Designing a minibinder against ribosome-recycling factor

The target is ribosome-recycling factor from an unclassified Parcubacteria group.

Target sequence: MDKQLVDNLKRELSGVLEFLKNDLGQIRSGRANPALVENIKIDAYGSKMNLKEVASILVPDAKTLLIQVWDKGLINSVVKGIEESRLGLTPNIEGQNIKLIVPPLVEERKKELTKLLHDKLEQARIRIRRGRDEVWHKVQNLEKEKKISEDDKFRAKDELQKVVDEYNKKVKEMGEGKERELK
Starting minibinder sequence: MSIVEQVREALERAVRVPAEDLEAELERFFAERGRRPEVEFGENPLQKFLILVGAVMQFVIYEYDLTLEELEELEELGYDAVEAYKEKLRREAQ

In silico complex, binder last:
Amino acid sequence: MDKQLVDNLKRELSGVLEFLKNDLGQIRSGRANPALVENIKIDAYGSKMNLKEVASILVPDAKTLLIQVWDKGLINSVVKGIEESRLGLTPNIEGQNIKLIVPPLVEERKKELTKLLHDKLEQARIRIRRGRDEVWHKVQNLEKEKKISEDDKFRAKDELQKVVDEYNKKVKEMGEGKERELK
Amino acid sequence: MSIVEQVREALERAVRVPAEDLEAELERFFAERGRRPEVEFGENPLQKFLILVGAVMQFVIYEYDLTLEELEELEELGYDAVEAYKEKLRREAQ
């Protein structure tokens, strides 16, 4: 198979995985971790900055985020940014630190998040399938135009399937990992 | 030398250098520990300095087993460094 077709497909499928990774990272598991808040936009010095750029984010226990704001003048901006993010997290100011308690998941919410997880996984699988089909059509056209042999087309089909299987396996592994976090 | 004193020295150096050298100072701190920082610097000097402080503190807090006393010392160092940098910028604007 044309090396450029394979490289382009792998780039596209890696993009699907990165998109899925971001989607799964936004699914709240009821445990504190910096990813919940680190990209919240803070109005700082006339521009927007990510929370992780103006503060250090600590996790003193499984339910608590502690945000150390290094410029006292930004504390109110950080509080406002957290409130506007609508994550259901109530900021509590303690000096220059902001304490967030991550509420536990109730069973109904766990079911909702599990359904969302499965929908996101299926969307990723559909995108992988679409990318496969697009490359396959290009390979078929190249054979029709006699730019590659029938043997080249057959080998390309096998290589294409191996790439798709690799990426579907990665999607499955990502989904299993996130499902464990929701339990 | 304790990690708290290493941070103190790193932040004191960062306050003294021009803003365009702050990325190099952060890279020096991480290189001494066999690492590379993964941060993007803006153009605003105070934003650059905050990014440096945040990256150093986040790394140290997560990579070292710190006592409560050490955490309190780092907190004070970070606050003091930021205030020193703001004062430096005020003097340079006069």

The structures and the effects on binding described here are all computed, presumably reasonable guesses from a structure prediction model, and none has been measured.

Trial 1. Three edits were made together to the starting design, the first reference: Glu40→Leu, Ile51→Tyr and Gln58→Ile. Glu40, in a binder loop, only grazed target Glu53. Ile51, on the binder's third helix, lay against target Met49 and Glu53. Gln58, further along that helix, hydrogen-bonded to the backbone of target Ile57. The trio was predicted to destabilize the complex, so the reference stayed. The model could not place the new side chains reliably. One plausible cost is that isoleucine cannot replace glutamine's side-chain hydrogen bond, but the three edits cannot be separated.

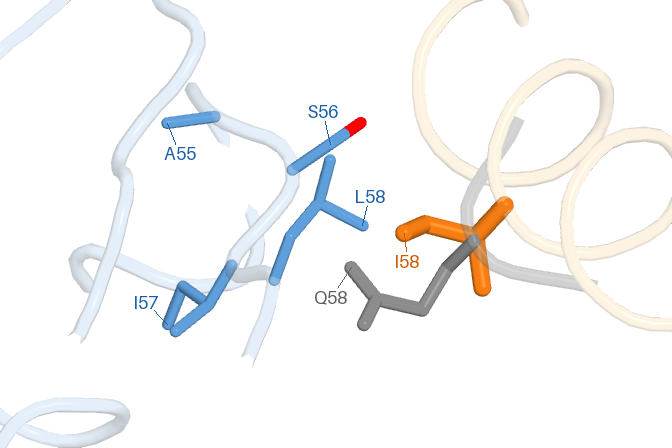
Binder Gln58→Ile, with the old side chain in gray, the new one in orange and target residues Ala55, Ser56, Ile57 and Leu58 in blue. In every panel, a dashed line is a polar contact in that particular model; the description keeps to bonds found in a majority of the models.

Trial 2. The edits were Gln58→Asn, Tyr62→Leu and Tyr79→Thr. Gln58 and Tyr62, both on helix 3, each hydrogen-bonded to the backbone of target Ile57. Tyr79, on helix 4, packed against target Trp70 and Gln96 and hydrogen-bonded to Asn97. In silico, the variant performed about as well as the reference, which was kept. Asn58 now hydrogen-bonded to target Ser56, Leu62 had no lasting contact with the target, and Thr79 still met Trp70 and Gln96 but lost its bond to Asn97. The new bond at Ser56 may have offset some of what was lost.

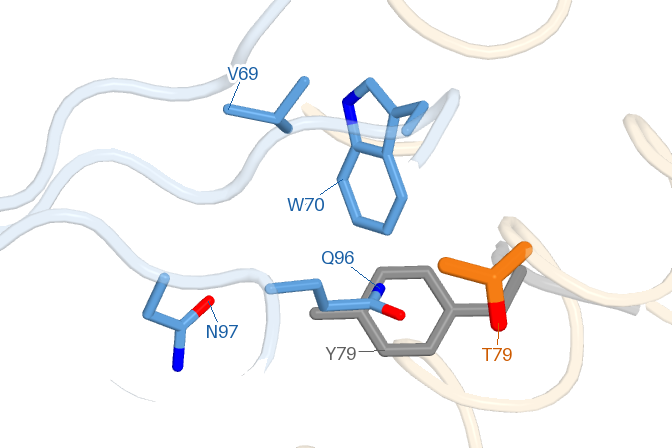
Binder Tyr79→Thr, shown with target residues Val69, Trp70, Gln96 and Asn97.

Trial 3. Gly54→Ala was paired with Tyr79→Asp. Gly54, on helix 3, lightly touched target Trp70; Tyr79 had the contacts with Trp70, Gln96 and Asn97 described above. The pair brought a large predicted loss, and the reference was unchanged. Neither new side chain had a trustworthy position. Aspartate offers no aromatic surface to Trp70 and adds a charge, a likely liability, though the alanine edit may also have contributed.

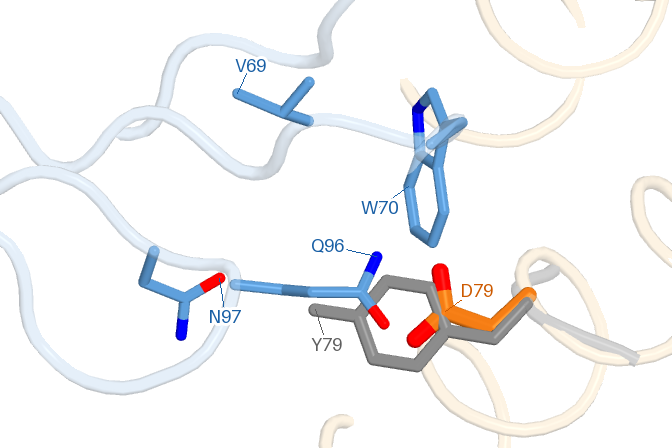
Binder Tyr79→Asp, with the variant laid onto the earlier design's pose, near target residues Val69, Trp70, Gln96 and Asn97.

Trial 4. Here the edits were Leu50→Phe and Gly78→Met. Leu50, midway along helix 3, packed against target Tyr45 and Trp70. Gly78, on helix 4, made only slight contact with Trp70. The double variant greatly underperformed the reference in silico and was set aside. Its interface could not be modelled with confidence. Both new side chains are larger than the old ones, so crowding is a reasonable suspicion, but this trial cannot say at which position.

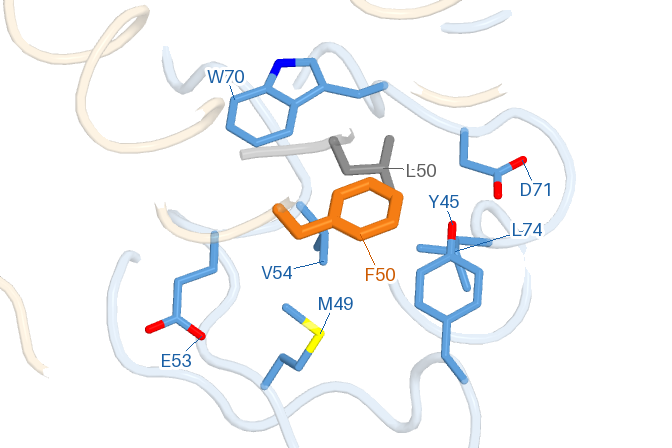
Binder Leu50→Phe, shown with target residues Tyr45, Met49, Glu53, Val54, Trp70, Asp71 and Leu74.

Trial 5. Three edits were combined: Leu50→Arg, Ile61→Leu and Val82→Leu. Leu50 packed against target Tyr45 and Trp70, Ile61 on helix 3 met target Leu58, and Val82 on helix 4 rested against Trp70 and Asp71. This combination was predicted to destabilize the complex strongly, leaving the reference in place. No dependable contacts could be assigned to the new residues. Arginine puts a long, charged side chain where a nonpolar one had packed, a probable problem, yet the other edits may share the blame.

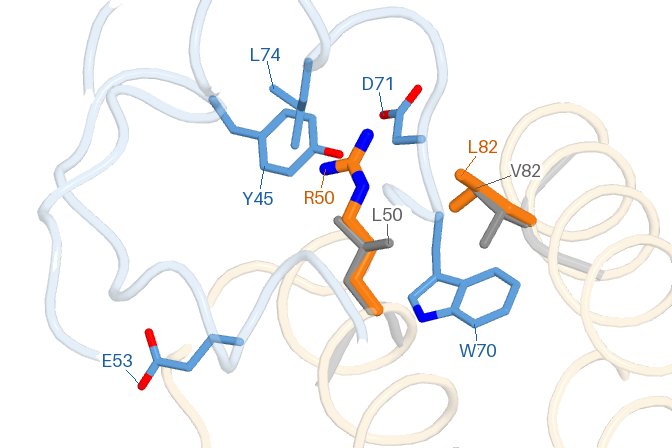
Binder Leu50→Arg and Val82→Leu, with the variant laid onto the earlier design's pose, near target residues Tyr45, Glu53, Trp70, Asp71 and Leu74.

Trial 6. A single edit, Gly42→Arg, was made in a binder loop. Gly42 had no lasting contact with the target. The variant outperformed the reference in silico, a plain gain, and became the new reference. Arg42 was modelled in a salt bridge with target Glu53, hydrogen-bonded to the backbone of Lys48 and packed against Met49. Elsewhere, binder Tyr79 gained a hydrogen bond to the backbone of target Gln96. Opposite charges at Arg42 and Glu53 probably account for much of the benefit.

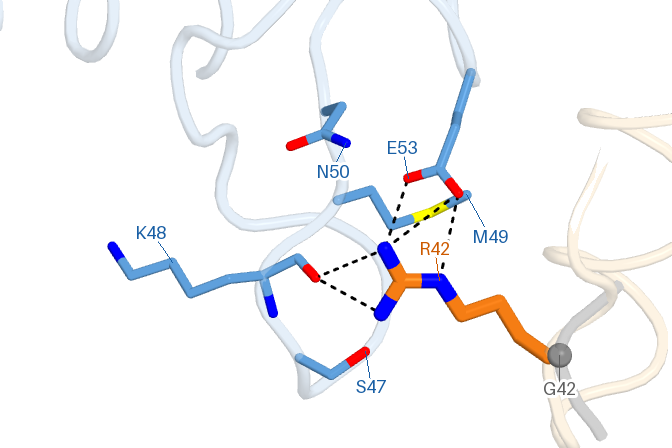
Binder Gly42→Arg, shown with target residues Ser47, Lys48, Met49, Asn50 and Glu53.

Trial 7. Starting from the reference with Arg42, the edits were Leu50→Gln and Tyr79→Ala. Leu50 packed against target Tyr45 and Trp70. Tyr79 packed against Trp70, Lys72 and Gln96 and bonded to the Gln96 backbone. A large predicted loss followed, so Arg42 was carried forward without these edits. The new side chains had no reliable placement. Together they replace a nonpolar side chain with a polar one and remove an aromatic ring, which probably weakens packing around Trp70, but the two effects are not isolated.

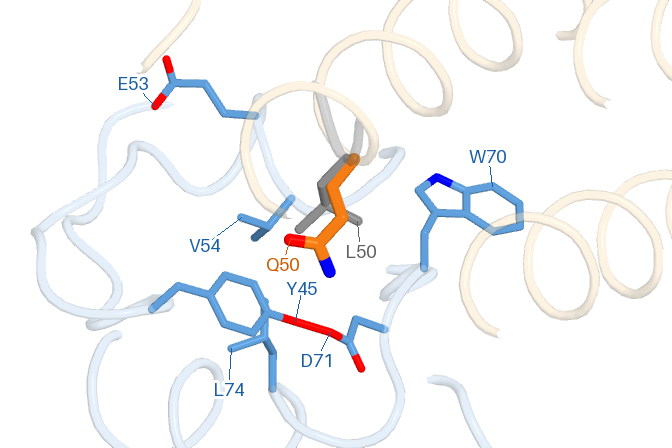
Binder Leu50→Gln, with the variant laid onto the earlier design's pose, near target residues Tyr45, Glu53, Val54, Trp70, Asp71 and Leu74.

Trial 8. Gln58→Asn returned, this time with Tyr79→Phe. Gln58 hydrogen-bonded to the backbone of target Ile57; Tyr79 packed against Trp70, Lys72 and Gln96 and bonded to the Gln96 backbone. The pair was predicted to stabilize the complex, and both edits entered the reference. Asn58 bonded to target Ser56. Phe79 kept its packing on Trp70 and Gln96 but lost the hydrogen bond and the contact with Lys72. Binder Glu75 gained bonds to target Gln68 and Asn97, while binder Ile51 lost its contact with Glu53. Phenylalanine's aromatic ring suits Trp70, but the gain belongs to the pair.

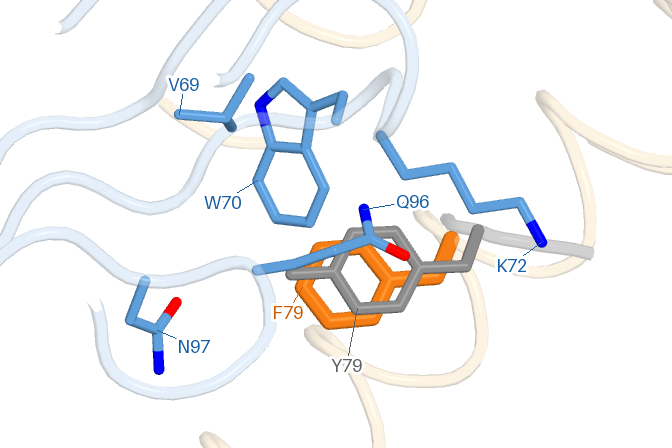
Binder Tyr79→Phe, shown with target residues Val69, Trp70, Lys72, Gln96 and Asn97.

Trial 9. The only edit was Val53→Leu, on helix 3, where Val53 packed against target Trp70. There was no meaningful predicted change, and the reference kept its valine. Leu53 also packed against Trp70, though binder Lys86 lost its packing on target Asp71. Both side chains are nonpolar, which may be why either is tolerated.

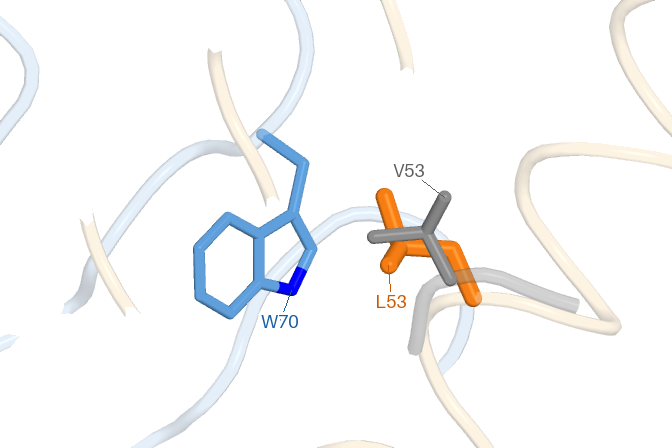
Binder Val53→Leu, shown with target residue Trp70.

Trial 10. The edits were Leu50→Phe, Leu71→Phe and Phe79→His. Leu50 now packed against target Tyr45 and Asp71, Leu71 on helix 4 had no steady target contact, and Phe79 lay on Trp70 and Gln96. The triple variant was predicted to be far worse than the reference and was dropped. Yet Phe50 touched Tyr45, Trp70, Asp71 and Leu74; Phe71 reached Leu58 and Gln68; and His79 kept its packing while hydrogen-bonding to Gln96 and the Trp70 backbone. Binder Ile51 also regained Glu53, and Lys86 lost its packing on Asp71. These contacts do not explain so large a loss.

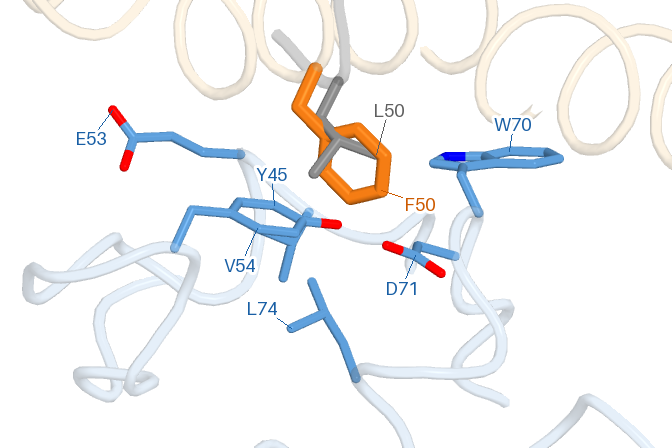
Binder Leu50→Phe, shown with target residues Tyr45, Glu53, Val54, Trp70, Asp71 and Leu74.

Trial 11. Gly78→Leu was tested alone. Gly78, on helix 4, just brushed target Trp70. The edit brought a large predicted loss, and glycine stayed. Leu78 did pack against Trp70, and Ile51 regained Glu53. However, binder Leu50 lost Asp71, Met57 lost Trp70, and Asn58 lost its bond to Ser56. The likeliest reading is that leucine's added bulk disturbed neighboring contacts.

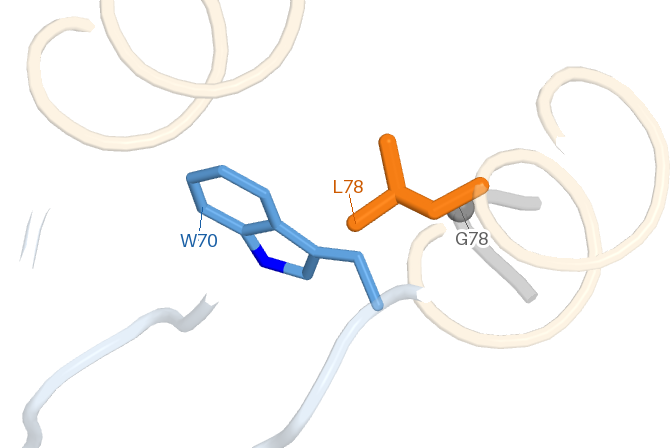
Binder Gly78→Leu, shown with target residue Trp70.

Trial 12. Three helix 3 edits came together: Leu46→Asn, Leu50→Ala and Asn58→Phe. Leu46 packed against target Tyr45, Leu50 against Tyr45 and Asp71, and Asn58 hydrogen-bonded to Ser56. The variant underperformed in silico by a wide margin, and the reference was retained. None of the three replacements could be placed with confidence. The set trims nonpolar surface near Tyr45 and removes a polar partner for Ser56, either of which could hurt; no single edit can be singled out.

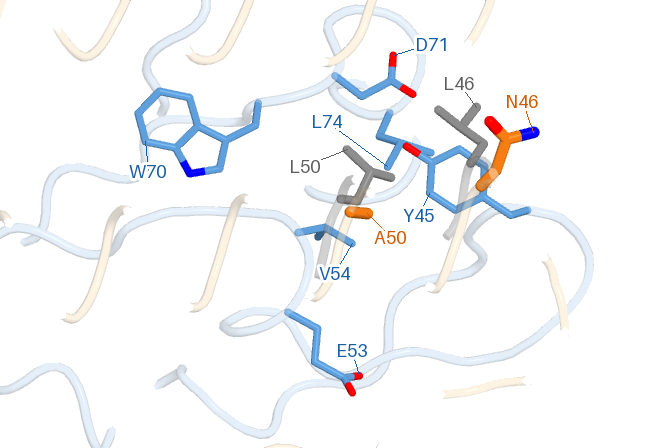
Binder Leu50→Ala and Leu46→Asn, shown with target residues Tyr45, Glu53, Val54, Trp70, Asp71 and Leu74.

Trial 13. The edits were Ile51→Val, Gly54→Ser and Glu70→Asp. Ile51 packed against target Met49, Gly54 made slight contact with Trp70, and Glu70 on helix 4 had no steady target contact. A plain predicted gain resulted, and all three edits joined the reference. Ser54 hydrogen-bonded to the backbone of target Glu53, Val54 and Ala55 and packed against Glu53. Val51 only skimmed Met49 and Glu53, Asp70 remained without steady contact, and Leu50 lost its packing on Tyr45. Serine's small polar side chain is the likeliest contributor, though it was not tested alone.

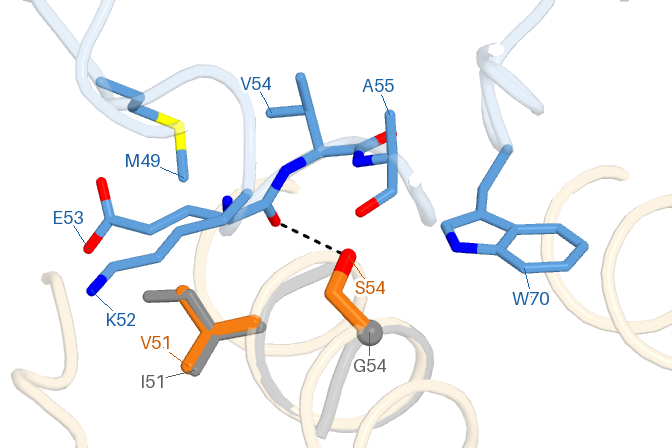
Binder Gly54→Ser and Ile51→Val, shown with target residues Met49, Lys52, Glu53, Val54, Ala55 and Trp70.

Trial 14. Asn58→Gln was combined with Ile61→Leu. In the current reference, Asn58 hydrogen-bonded to target Ser56 and to the Lys52 backbone, while Ile61 packed against Leu58. The prediction was essentially level, so the reference was not replaced. Gln58 bonded instead to the Ile57 backbone, and Leu61 still packed against Leu58. Binder Val51 gained packing on Glu53 and a backbone-to-backbone hydrogen bond with it. Similar chemistry at both edited positions may explain the small effect.

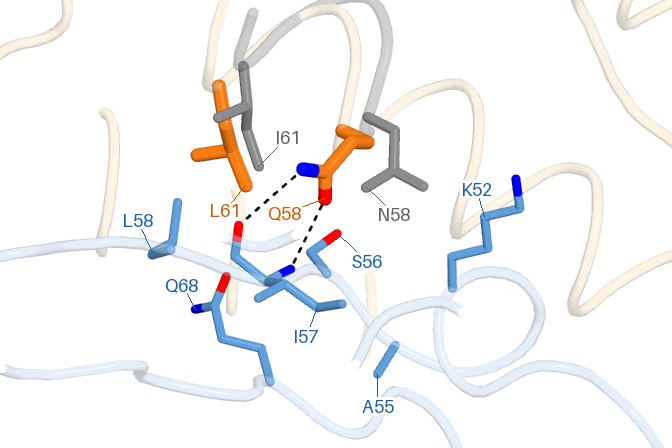
Binder Asn58→Gln and Ile61→Leu, shown with target residues Lys52, Ala55, Ser56, Ile57, Leu58 and Gln68.

Trial 15. Met57→Lys was a lone edit on helix 3, where Met57 packed against target Trp70. It was predicted to destabilize the complex severely, and methionine was kept. Lys57 still touched Trp70 and added a hydrogen bond to Gln68; binder Ser54 gained a bond to Trp70 and Glu75 packed on Gln68. Against that, Leu50 lost Asp71, and Ser54 and Asn58 lost backbone bonds to Val54 and Lys52, respectively. Placing a positive charge in a largely nonpolar contact is the probable cost.

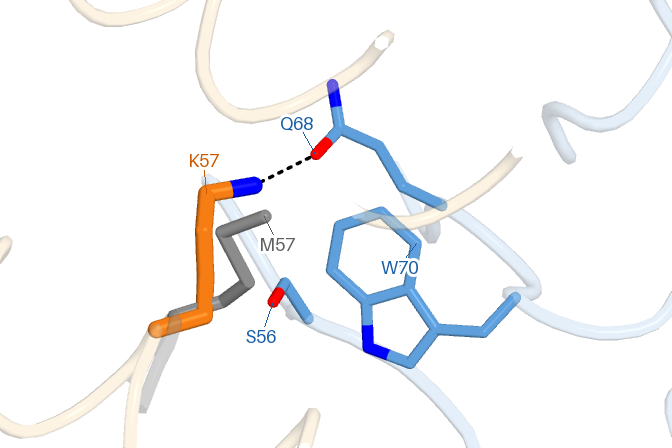
Binder Met57→Lys, shown with target residues Ser56, Gln68 and Trp70.

Trial 16. The edit was Leu46→Ile, near the start of helix 3, where Leu46 packed against target Tyr45. The variant matched the reference in silico and did not displace it. Ile46 kept the Tyr45 contact, and binder Gln47 and Leu50 packed there too. The two side chains are equally nonpolar and similar in size, which probably explains the near tie.

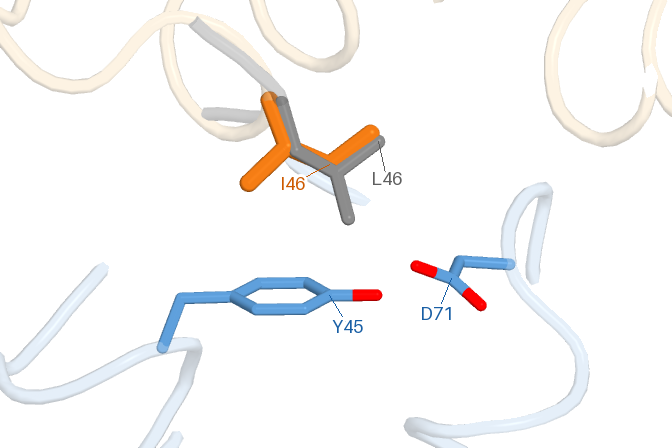
Binder Leu46→Ile, shown with target residues Tyr45 and Asp71.

The overall best was therefore the reference set in trial 13. It carries Gly42→Arg, Ile51→Val, Gly54→Ser, Gln58→Asn, Glu70→Asp and Tyr79→Phe, and has a large predicted gain over the starting design.

Final minibinder sequence: MSIVEQVREALERAVRVPAEDLEAELERFFAERGRRPEVEFRENPLQKFLVLVSAVMNFVIYEYDLTLEDLEELEELGFDAVEAYKEKLRREAQ

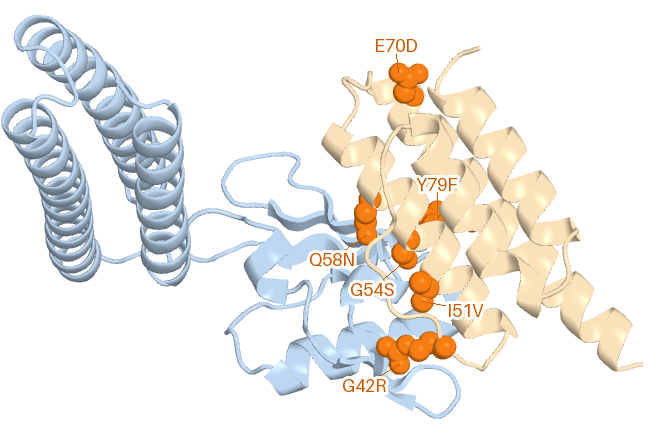
The whole final complex, with the target in pale blue, the binder in pale orange and the side chains that differ from the start as orange spheres.

What this target wants from a binder

The predictions favor a nonpolar surface facing target Trp70. Binder Met57 and Val53 help form it: lysine at 57 was costly on its own, while leucine at 53 was tolerated. Position 79 seems to suit an aromatic side chain, with phenylalanine in the best design. Threonine was tolerated in one combination, and histidine appeared in a poor one, so aromaticity alone is no guarantee.

Keep Gly78 small: leucine there was harmful by itself. Leucine is the safest choice at position 50, since every set that replaced it fared much worse, though none tested it alone. At position 46, leucine and isoleucine both suit Tyr45.

Around the target's Glu53 to Ser56 stretch, polar side chains look useful. Arg42 is the clearest case, pairing with Glu53 in a gain it earned alone. Ser54 and Asn58 add modelled hydrogen bonds, but their gains came alongside other edits. Glutamine at 58 also appears acceptable. On helix 4, Lys86 forms a predicted salt bridge with Asp71, and Glu75 bonds to Gln68 and Asn97; neither was varied.

Avoid charge in the Trp70 contact and added bulk at Gly78, and do not judge a design by its number of contacts: some variants gained several and were still predicted to be much worse.